# Fitting an antibody to the helices and loop of P56860

An aspartate sits on a short loop between two helices, offering a negative charge beside a stretch of alanine, proline and phenylalanine. It belongs to our target, the protein with UniProt accession P56860, and the binder facing it is an antibody Fv.

Target sequence: MMTAEVRTPEQGGGPLTTEPRAPRSAPGHADASAPAFGPETDPRDIIRWALAAHPDLLMPSAFNLNGVVLLDLAAQAGYRGEVVFVDTGYHFPETLATRDRLESRYPELTFVTLNAGASPDDGQTPPDLYASDPDACCAARKVDPLQRYLKEQGPSALLNARSRDQASTRADIPFVEEGGARRRVNPLAHWTREQLEAYAAEHDLPVNPLYFDGFLSIGCWPCTRAVKPGEDARAGRWAGKGKTECGLWQGENKL

Starting Fv: VH: QVQLVQSGAEVKKPGASVKLSCKASGYTFTYYYINWVRQAPGKGLEWIARIQPYGGSTYYNEKFKGRATLTADKSTSTAYMQLSSLRSEDTAVYFCARDRWYYGMDVWGQGTTVTVSS VL: DIVMTQSPSSLSASVGDRVTITCKASQDIKNSVAWYQQKPGKAPKALIYAASSLQSGVPDRFTGSGSGTDFTLTISSLQPEDFADYFCQQYNSEPYTFGGGTKVEIK

Predicted complex (target, then binder):
Amino acid sequence: MMTAEVRTPEQGGGPLTTEPRAPRSAPGHADASAPAFGPETDPRDIIRWALAAHPDLLMPSAFNLNGVVLLDLAAQAGYRGEVVFVDTGYHFPETLATRDRLESRYPELTFVTLNAGASPDDGQTPPDLYASDPDACCAARKVDPLQRYLKEQGPSALLNARSRDQASTRADIPFVEEGGARRRVNPLAHWTREQLEAYAAEHDLPVNPLYFDGFLSIGCWPCTRAVKPGEDARAGRWAGKGKTECGLWQGENKL
Amino acid sequence: QVQLVQSGAEVKKPGASVKLSCKASGYTFTYYYINWVRQAPGKGLEWIARIQPYGGSTYYNEKFKGRATLTADKSTSTAYMQLSSLRSEDTAVYFCARDRWYYGMDVWGQGTTVTVSS
Amino acid sequence: DIVMTQSPSSLSASVGDRVTITCKASQDIKNSVAWYQQKPGKAPKALIYAASSLQSGVPDRFTGSGSGTDFTLTISSLQPEDFADYFCQQYNSEPYTFGGGTKVEIK
Repeated sequence: MMTAEVRTPEQGGGPLTTEPRAPRSAPGHADASAPAFGPETDPRDIIRWALAAHPDLLMPSAFNLNGVVLLDLAAQAGYRGEVVFVDTGYHFPETLATRDRLESRYPELTFVTLNAGASPDDGQTPPDLYASDPDACCAARKVDPLQRYLKEQGPSALLNARSRDQASTRADIPFVEEGGARRRVNPLAHWTREQLEAYAAEHDLPVNPLYFDGFLSIGCWPCTRAVKPGEDARAGRWAGKGKTECGLWQGENKL
Repeated sequence: QVQLVQSGAEVKKPGASVKLSCKASGYTFTYYYINWVRQAPGKGLEWIARIQPYGGSTYYNEKFKGRATLTADKSTSTAYMQLSSLRSEDTAVYFCARDRWYYGMDVWGQGTTVTVSS
Repeated sequence: DIVMTQSPSSLSASVGDRVTITCKASQDIKNSVAWYQQKPGKAPKALIYAASSLQSGVPDRFTGSGSGTDFTLTISSLQPEDFADYFCQQYNSEPYTFGGGTKVEIK
């Protein structure tokens, strides 16, 4: 196609520029026209703004409480795009059932499942990698498939369900996060767990049933336990392994 | 131990109303639906309705809509069903059962016998 | 409304027999099927959820199988306490509906 390299909205660039997307011209630059959102802003207004600013908006989801609430708010706000789920081969049956029920409830959305491969039999990942090297397991089964899809699709922004109340590692999440390959929009940034639970109950949303057994953050079954009273919501993730986040939000793998 | 304990037997005349109770213990009441299911003598099971106790959201079987009313009292962890305009064919054992959709109706009350006769 | 057609309506069996009960849904309900046991004068007892998952405390001689529209409950070796009525139930969508029941009697 090109006599050269990579292309291409450009900051004043000529018609034949082949340089990689410059970091400063990436969508989501800090002085782009995001409104001043506050703690009382209706998440649907944030989503409506994001849709207007980013028609190619995509929503990754693991279908935890936050993600289910965001999905409903997004559907109400007019989102009709993709909901992208990575099947690591290690999800709880309850998680897969939650996905199926959400698919039935929102026929106006496109649910995309990315396969990392069958759990013990993908031919490339050792069956016990989640125990011996959880970072490598997450990279192979979750981060890499999603990054490949996002590179292929090239969205200028993602719609994420993160909130500050989820964990200490997330305490400073803004509504609109700049940097990286794309803008990240966090409409639920200031919602508490109590607000999320109330919304889900009032709207009769299909919440992962493990949540009600104390699984406040649900990932793969080998790396997830119920939290004890008073613990951080993510304390059940990689318990005893020294890992607190998957690679999706860290370093050059940051979504 | 998770329990659903139902109110005692009722004898009613046609045209009357009955209000049945189902008291939950041993779990977080607002985390589960409460279903009402009846069984006429010698017959199978018939689902009437369910309530989400947190916000009071209900879904009624069309056969009972307009006659059955479900309520829940979060402070006492008690669900109620009122059935009005009783007929002889409403003679049945009425059960409450909790569910959280994926796991089915995992715990049932002992049942309340309602007899409707002249 | 989703109709659950359960068969047989009754059967006679001896202790140690393998017993099979079937339910057919009038439309695709994925795996949203539960099975219940009921003894005279008692409330139903949950056996199986999600077509094939055992409820807590249920002996492993009870096996659920199937998906879509065709579902089966199997008792691999009937015990004296298993003589009861059995019901399937769909919970894919409201109104929830039950099969007509199967009475398992001692021969």

Every structure and binding outcome here is a computer prediction, with nothing measured at the bench. Numbering runs sequentially along each chain instead of following an antibody scheme. Binder residues carry a VH or VL label, and unlabelled ones, such as that aspartate, D204, are the target's. Each mutant is built on and compared with the incumbent, the best design so far.

## The first CDRs and the CDR-H3 tryptophan

Problem: What is the predicted effect of VH Y31->V on binding?

Solution: None. In CDR-H1, the tyrosine rests against target F212, and valine keeps that contact. A modest hydrophobic surface seems to serve here as well as a ring. The starting design remains the incumbent.

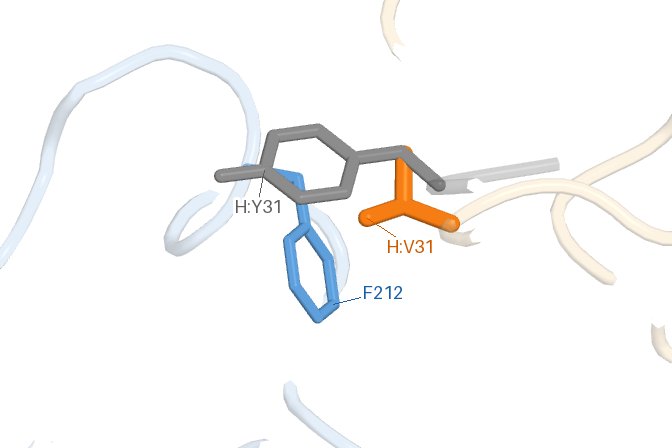
VH Y31->V beside target F212, with the old side chain in gray, the new one in orange and the target in blue. Here and below, any dashes link polar atoms that lie close in one sampled model; the text follows the consensus of the predictions, so the two can differ.

Problem: Does the VL K30->S mutant hold the target more tightly?

Solution: Seemingly not; its predicted grip loosens drastically, and the change is dropped. This CDR-L1 lysine has no stable partner on the target, yet with serine the Fv cannot be placed reliably. Losing a positive charge near an acidic surface may matter, but the contacts do not explain the result.

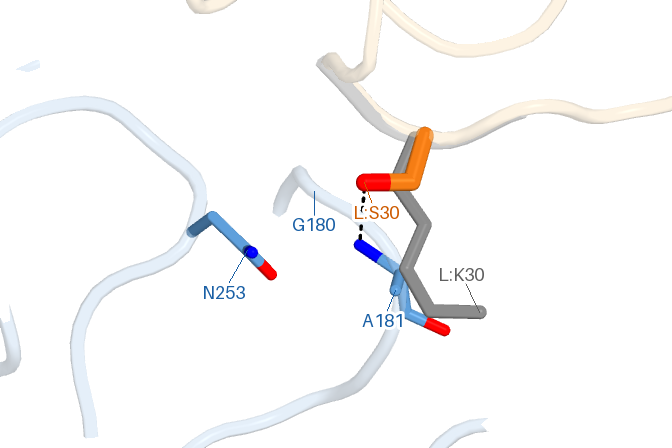
VL K30->S, with the old binder overlaid on the new pose and target G180, A181 and N253 drawn.

Problem: Does VH W101->Q damage the interface?

Solution: Yes, binding is predicted to suffer badly. The CDR-H3 tryptophan lies against target A97, T98, R101 and P209 and hydrogen-bonds to the backbone of V207. With glutamine, no convincing complex emerges. Glutamine can donate a hydrogen bond too, so the missing ingredient is probably the broad indole surface. Tryptophan stays.

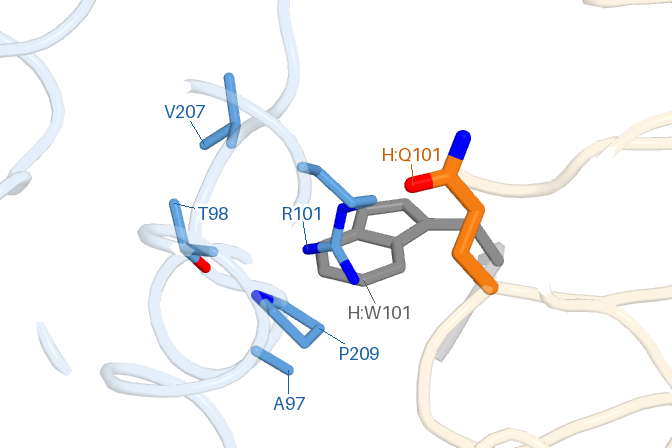
VH W101->Q among target A97, T98, R101, V207 and P209.

Problem: Should VL K30->R be considered a gain-of-binding mutant?

Solution: Yes, it gains slightly in predicted binding. Where lysine makes no lasting contact, arginine leans on target D100 and forms salt bridges with D100 and E103. Its wide guanidinium group plausibly suits acids spaced a helical turn apart. It also approaches the positively charged R7, which may limit the benefit. This mutant becomes the incumbent.

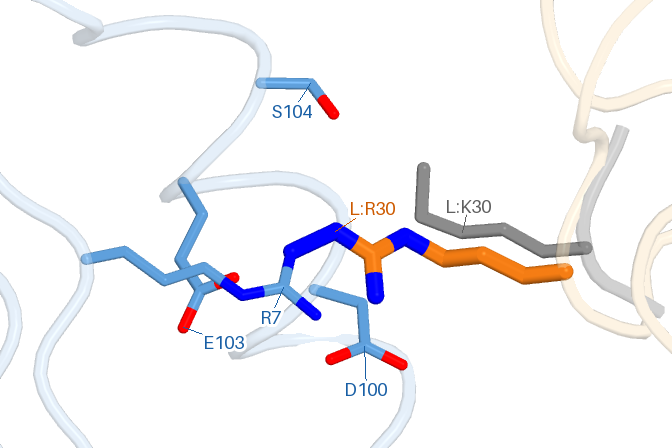
VL K30->R with target R7, D100, E103 and S104.

## CDR-H2 at the alanine patch, and CDR-L3

Problem: Should VH Y54->T go into an affinity-maturation round?

Solution: No; it is predicted to undermine binding. The CDR-H2 tyrosine covers target A198 and A201, while threonine reaches only A201. Elsewhere, VH Y102 loses touch with P93 and VL R30 loses its salt bridge to E103. Alanines barely project from their helix, so a short binder side chain probably leaves a gap.

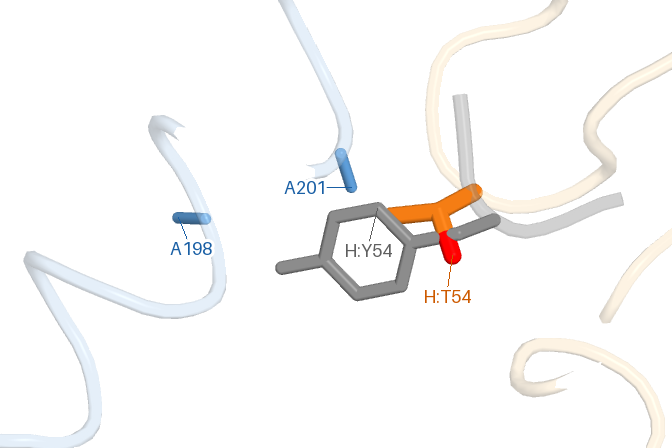
VH Y54->T opposite target A198 and A201.

Problem: Is VL Y91->D an upgrade over the incumbent?

Solution: No, it is a predicted downgrade, and tyrosine stays. This CDR-L3 tyrosine only grazes target R101, whereas the aspartate makes a backbone hydrogen bond with it. Meanwhile, VH R100 trades its packing against P209 for a hydrogen bond to that residue's backbone. These contacts offer no clear explanation, though replacing a ring with a charge may disturb the support for neighbouring loops.

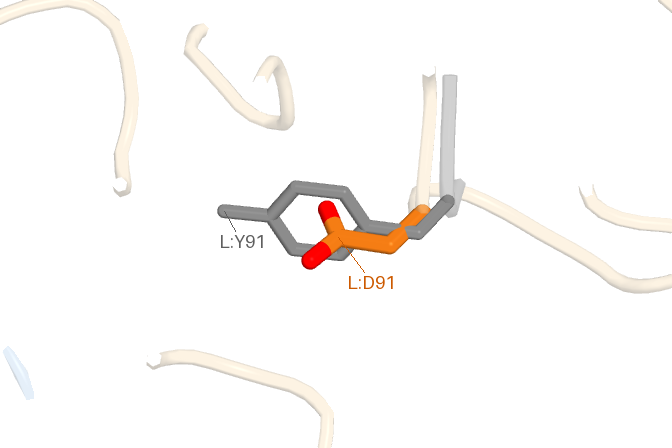
VL Y91->D, with no target residue near enough to be drawn.

Problem: What verdict describes the modelled binding consequence of VH Y54->F?

Solution: None. Phenylalanine keeps the contacts with target A198 and A201 and adds E202. Further off, the salt bridge from VH R100 to D213 disappears, and VL E94 comes near the similarly charged D204. The tyrosine hydroxyl looks dispensable, although gains and losses could be cancelling. The incumbent stands.

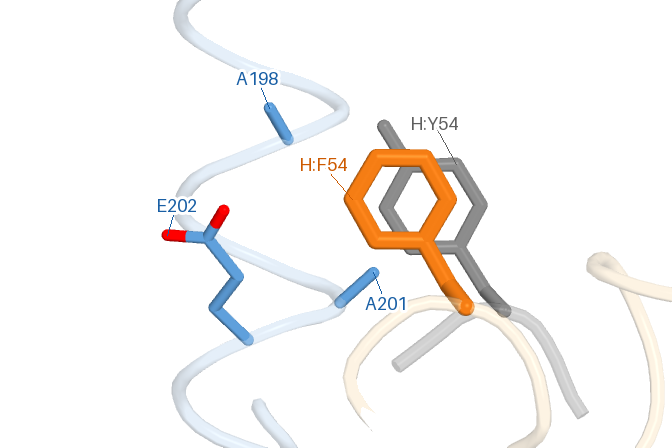
VH Y54->F alongside target A198, A201 and E202.

Problem: Does VH Y54->W give the Fv a firmer hold on the target?

Solution: Seemingly yes; predicted binding improves, and this is the new incumbent. Tryptophan gives up target A198, keeps A201 and extends to E197, A200, V207 and F212. With threonine worse and phenylalanine level, the series suggests that this patch rewards a large, flat side chain.

The surroundings adjust too. VH Q52 gains a hydrogen bond to D204, VH S57 settles against the same aspartate, and VH R100 bonds to the backbone of P209. VH W101 loses its hydrogen bond to V207, which therefore seems inessential.

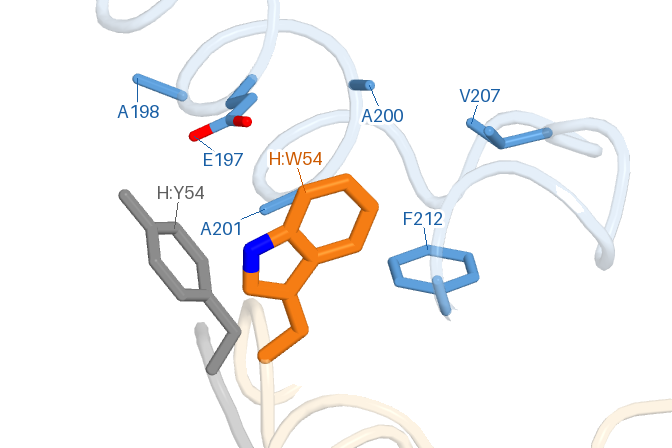
VH Y54->W with target E197, A198, A200, A201, V207 and F212.

## Around the target's aspartates

Problem: Would VH Y33->S harm the interface?

Solution: Yes, binding is expected to suffer severely, so the change is discarded. The CDR-H1 tyrosine both presses on target D204 and hydrogen-bonds to it, while the serine mutant has no dependable docking position. Serine's hydroxyl has much less reach, but this mutant alone cannot show whether the cause is lost contact or altered loop shape.

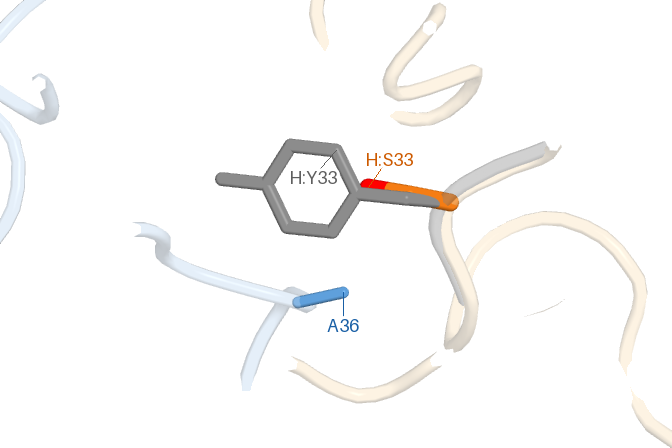
VH Y33->S, with the old binder superimposed on the new pose and target A36 drawn.

Problem: Does VH R100->Y count as a gain-of-binding change?

Solution: No, it loses a great deal of predicted binding. In CDR-H3, arginine lies along target P209 and F212, hydrogen-bonds to the P209 backbone and pairs with the charge of D213. With tyrosine, the placement of the Fv becomes uncertain. A rigid ring may fit poorly in space occupied by a flexible chain. Arginine is retained.

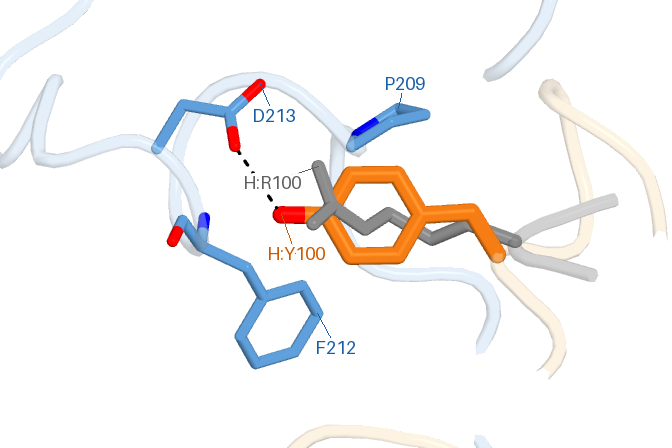
VH R100->Y near target P209, F212 and D213.

Problem: Does VH Q52->N/VL S32->Y belong in an affinity-maturation round?

Solution: Yes; the pair is predicted to boost binding, and both changes enter the incumbent. In CDR-H2, asparagine preserves glutamine's hydrogen bond to target D204. In CDR-L1, serine has no consistent contact, but tyrosine meets A97 and D100 and hydrogen-bonds to the latter.

Elsewhere, VH Y33 gains a hydrogen bond to target R101, VH R50 brings its like charge near that arginine, and VH W101 parts from T98 and P209. The new tyrosine's reach is a tempting explanation, but neither change is tested alone, so the credit stays with the pair.

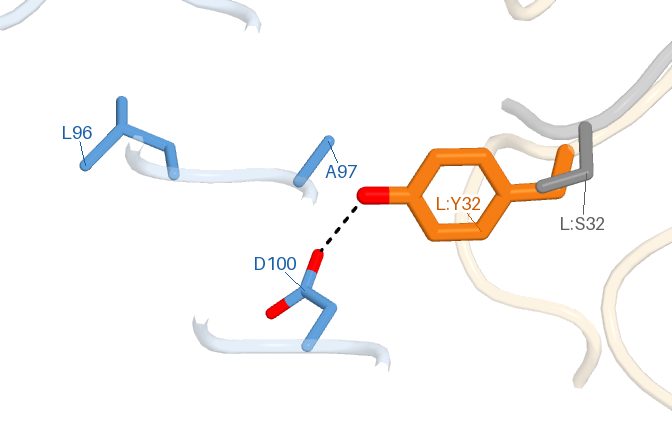
VL S32->Y with target L96, A97 and D100.

## The heavy-chain face: CDR-H3 and CDR-H1

Problem: For binding, is VH Y102->N a step up from the incumbent?

Solution: No, it is a computed step down and is left behind. The CDR-H3 tyrosine spans target P93, E94 and A97, while asparagine touches only A97. VH R50 no longer sits near target R101, but any relief from repulsion appears insufficient. A small amide probably cannot replace a ring lying along this helix.

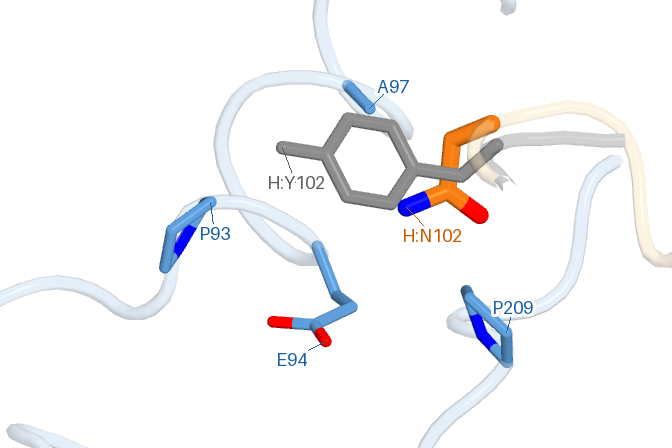
VH Y102->N with target P93, E94, A97 and P209.

Problem: What effect is VH Y33->T expected to have on binding?

Solution: None, and the incumbent is kept. Threonine has no persistent target contact, giving up tyrosine's hydrogen bonds to R101 and D204 and its packing against D204. A new hydrogen bond from VH S57 to D204 may compensate, as may the separation of VH R50 from target R101.

The tyrosine's contacts are thus dispensable in this setting, despite the serine result. Threonine's branched side chain might support the loop better, but the two mutants come from different incumbents, which could also explain the contrast.

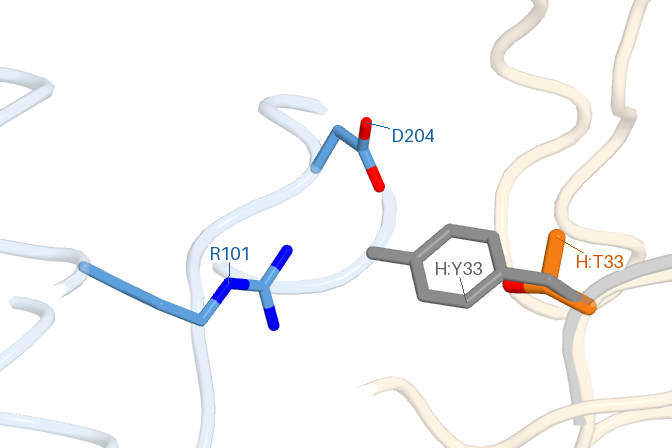
VH Y33->T with target R101 and D204.

Problem: Does the VH R100->I mutant cling more tightly to the target?

Solution: Seemingly not; its modelled grip stays similar, and arginine remains. Isoleucine still rests on target P209 and F212, without the backbone hydrogen bond or the D213 salt bridge. VH Y33 also gains packing against target R101. Together with the tyrosine mutant, albeit on an earlier incumbent, this suggests that fit matters more than charge here.

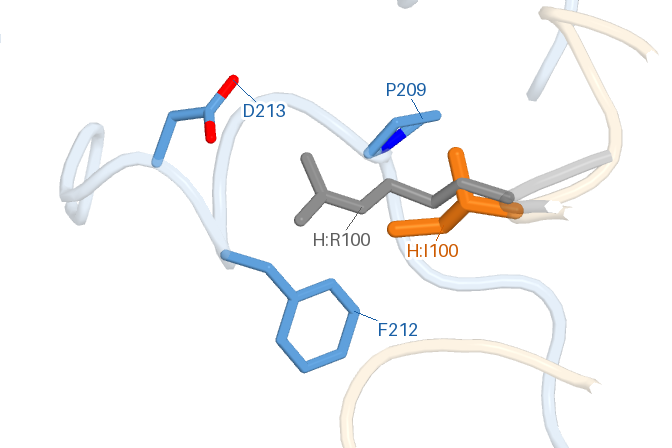
VH R100->I beside target P209, F212 and D213.

## The whole interface

The best design overall carries VH Q52->N/VH Y54->W/VL K30->R/VL S32->Y. Its predicted binding is far better than that of the start, and its interface is modelled with confidence.

Final Fv: VH: QVQLVQSGAEVKKPGASVKLSCKASGYTFTYYYINWVRQAPGKGLEWIARINPWGGSTYYNEKFKGRATLTADKSTSTAYMQLSSLRSEDTAVYFCARDRWYYGMDVWGQGTTVTVSS VL: DIVMTQSPSSLSASVGDRVTITCKASQDIRNYVAWYQQKPGKAPKALIYAASSLQSGVPDRFTGSGSGTDFTLTISSLQPEDFADYFCQQYNSEPYTFGGGTKVEIK

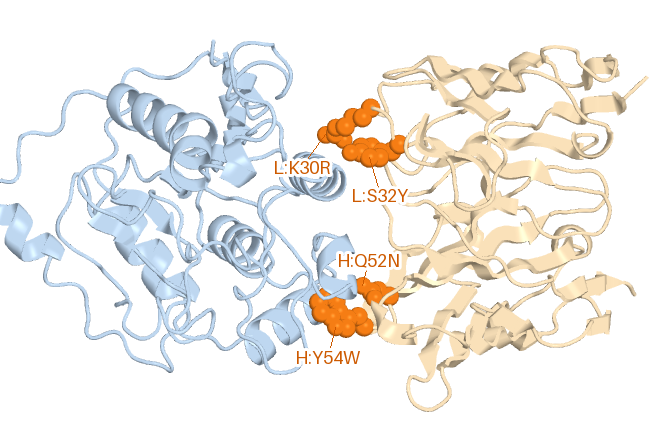
The final complex, with the target in pale blue, the binder in pale orange and side chains that differ from the start as orange spheres.

The predictions favor broad aromatic side chains against this target's helices: tryptophan at VH 54 over A200 and A201, tryptophan at VH 101 against A97 and R101, and tyrosine at VH 102 along P93, E94 and A97. By the acidic D100 and E103, they slightly prefer arginine to lysine at VL 30. They also favor tyrosine at VL 32 paired with asparagine at VH 52, which joins VH Y33 and VH R50 around D204.

There is room for valine at VH 31, threonine at VH 33 or isoleucine at VH 100, though none improves predicted binding. The changes to avoid are smaller polar replacements for the rings at VH 54, VH 101 and VH 102, serine at VL 30 or VH 33, aspartate at VL 91, and tyrosine at VH 100.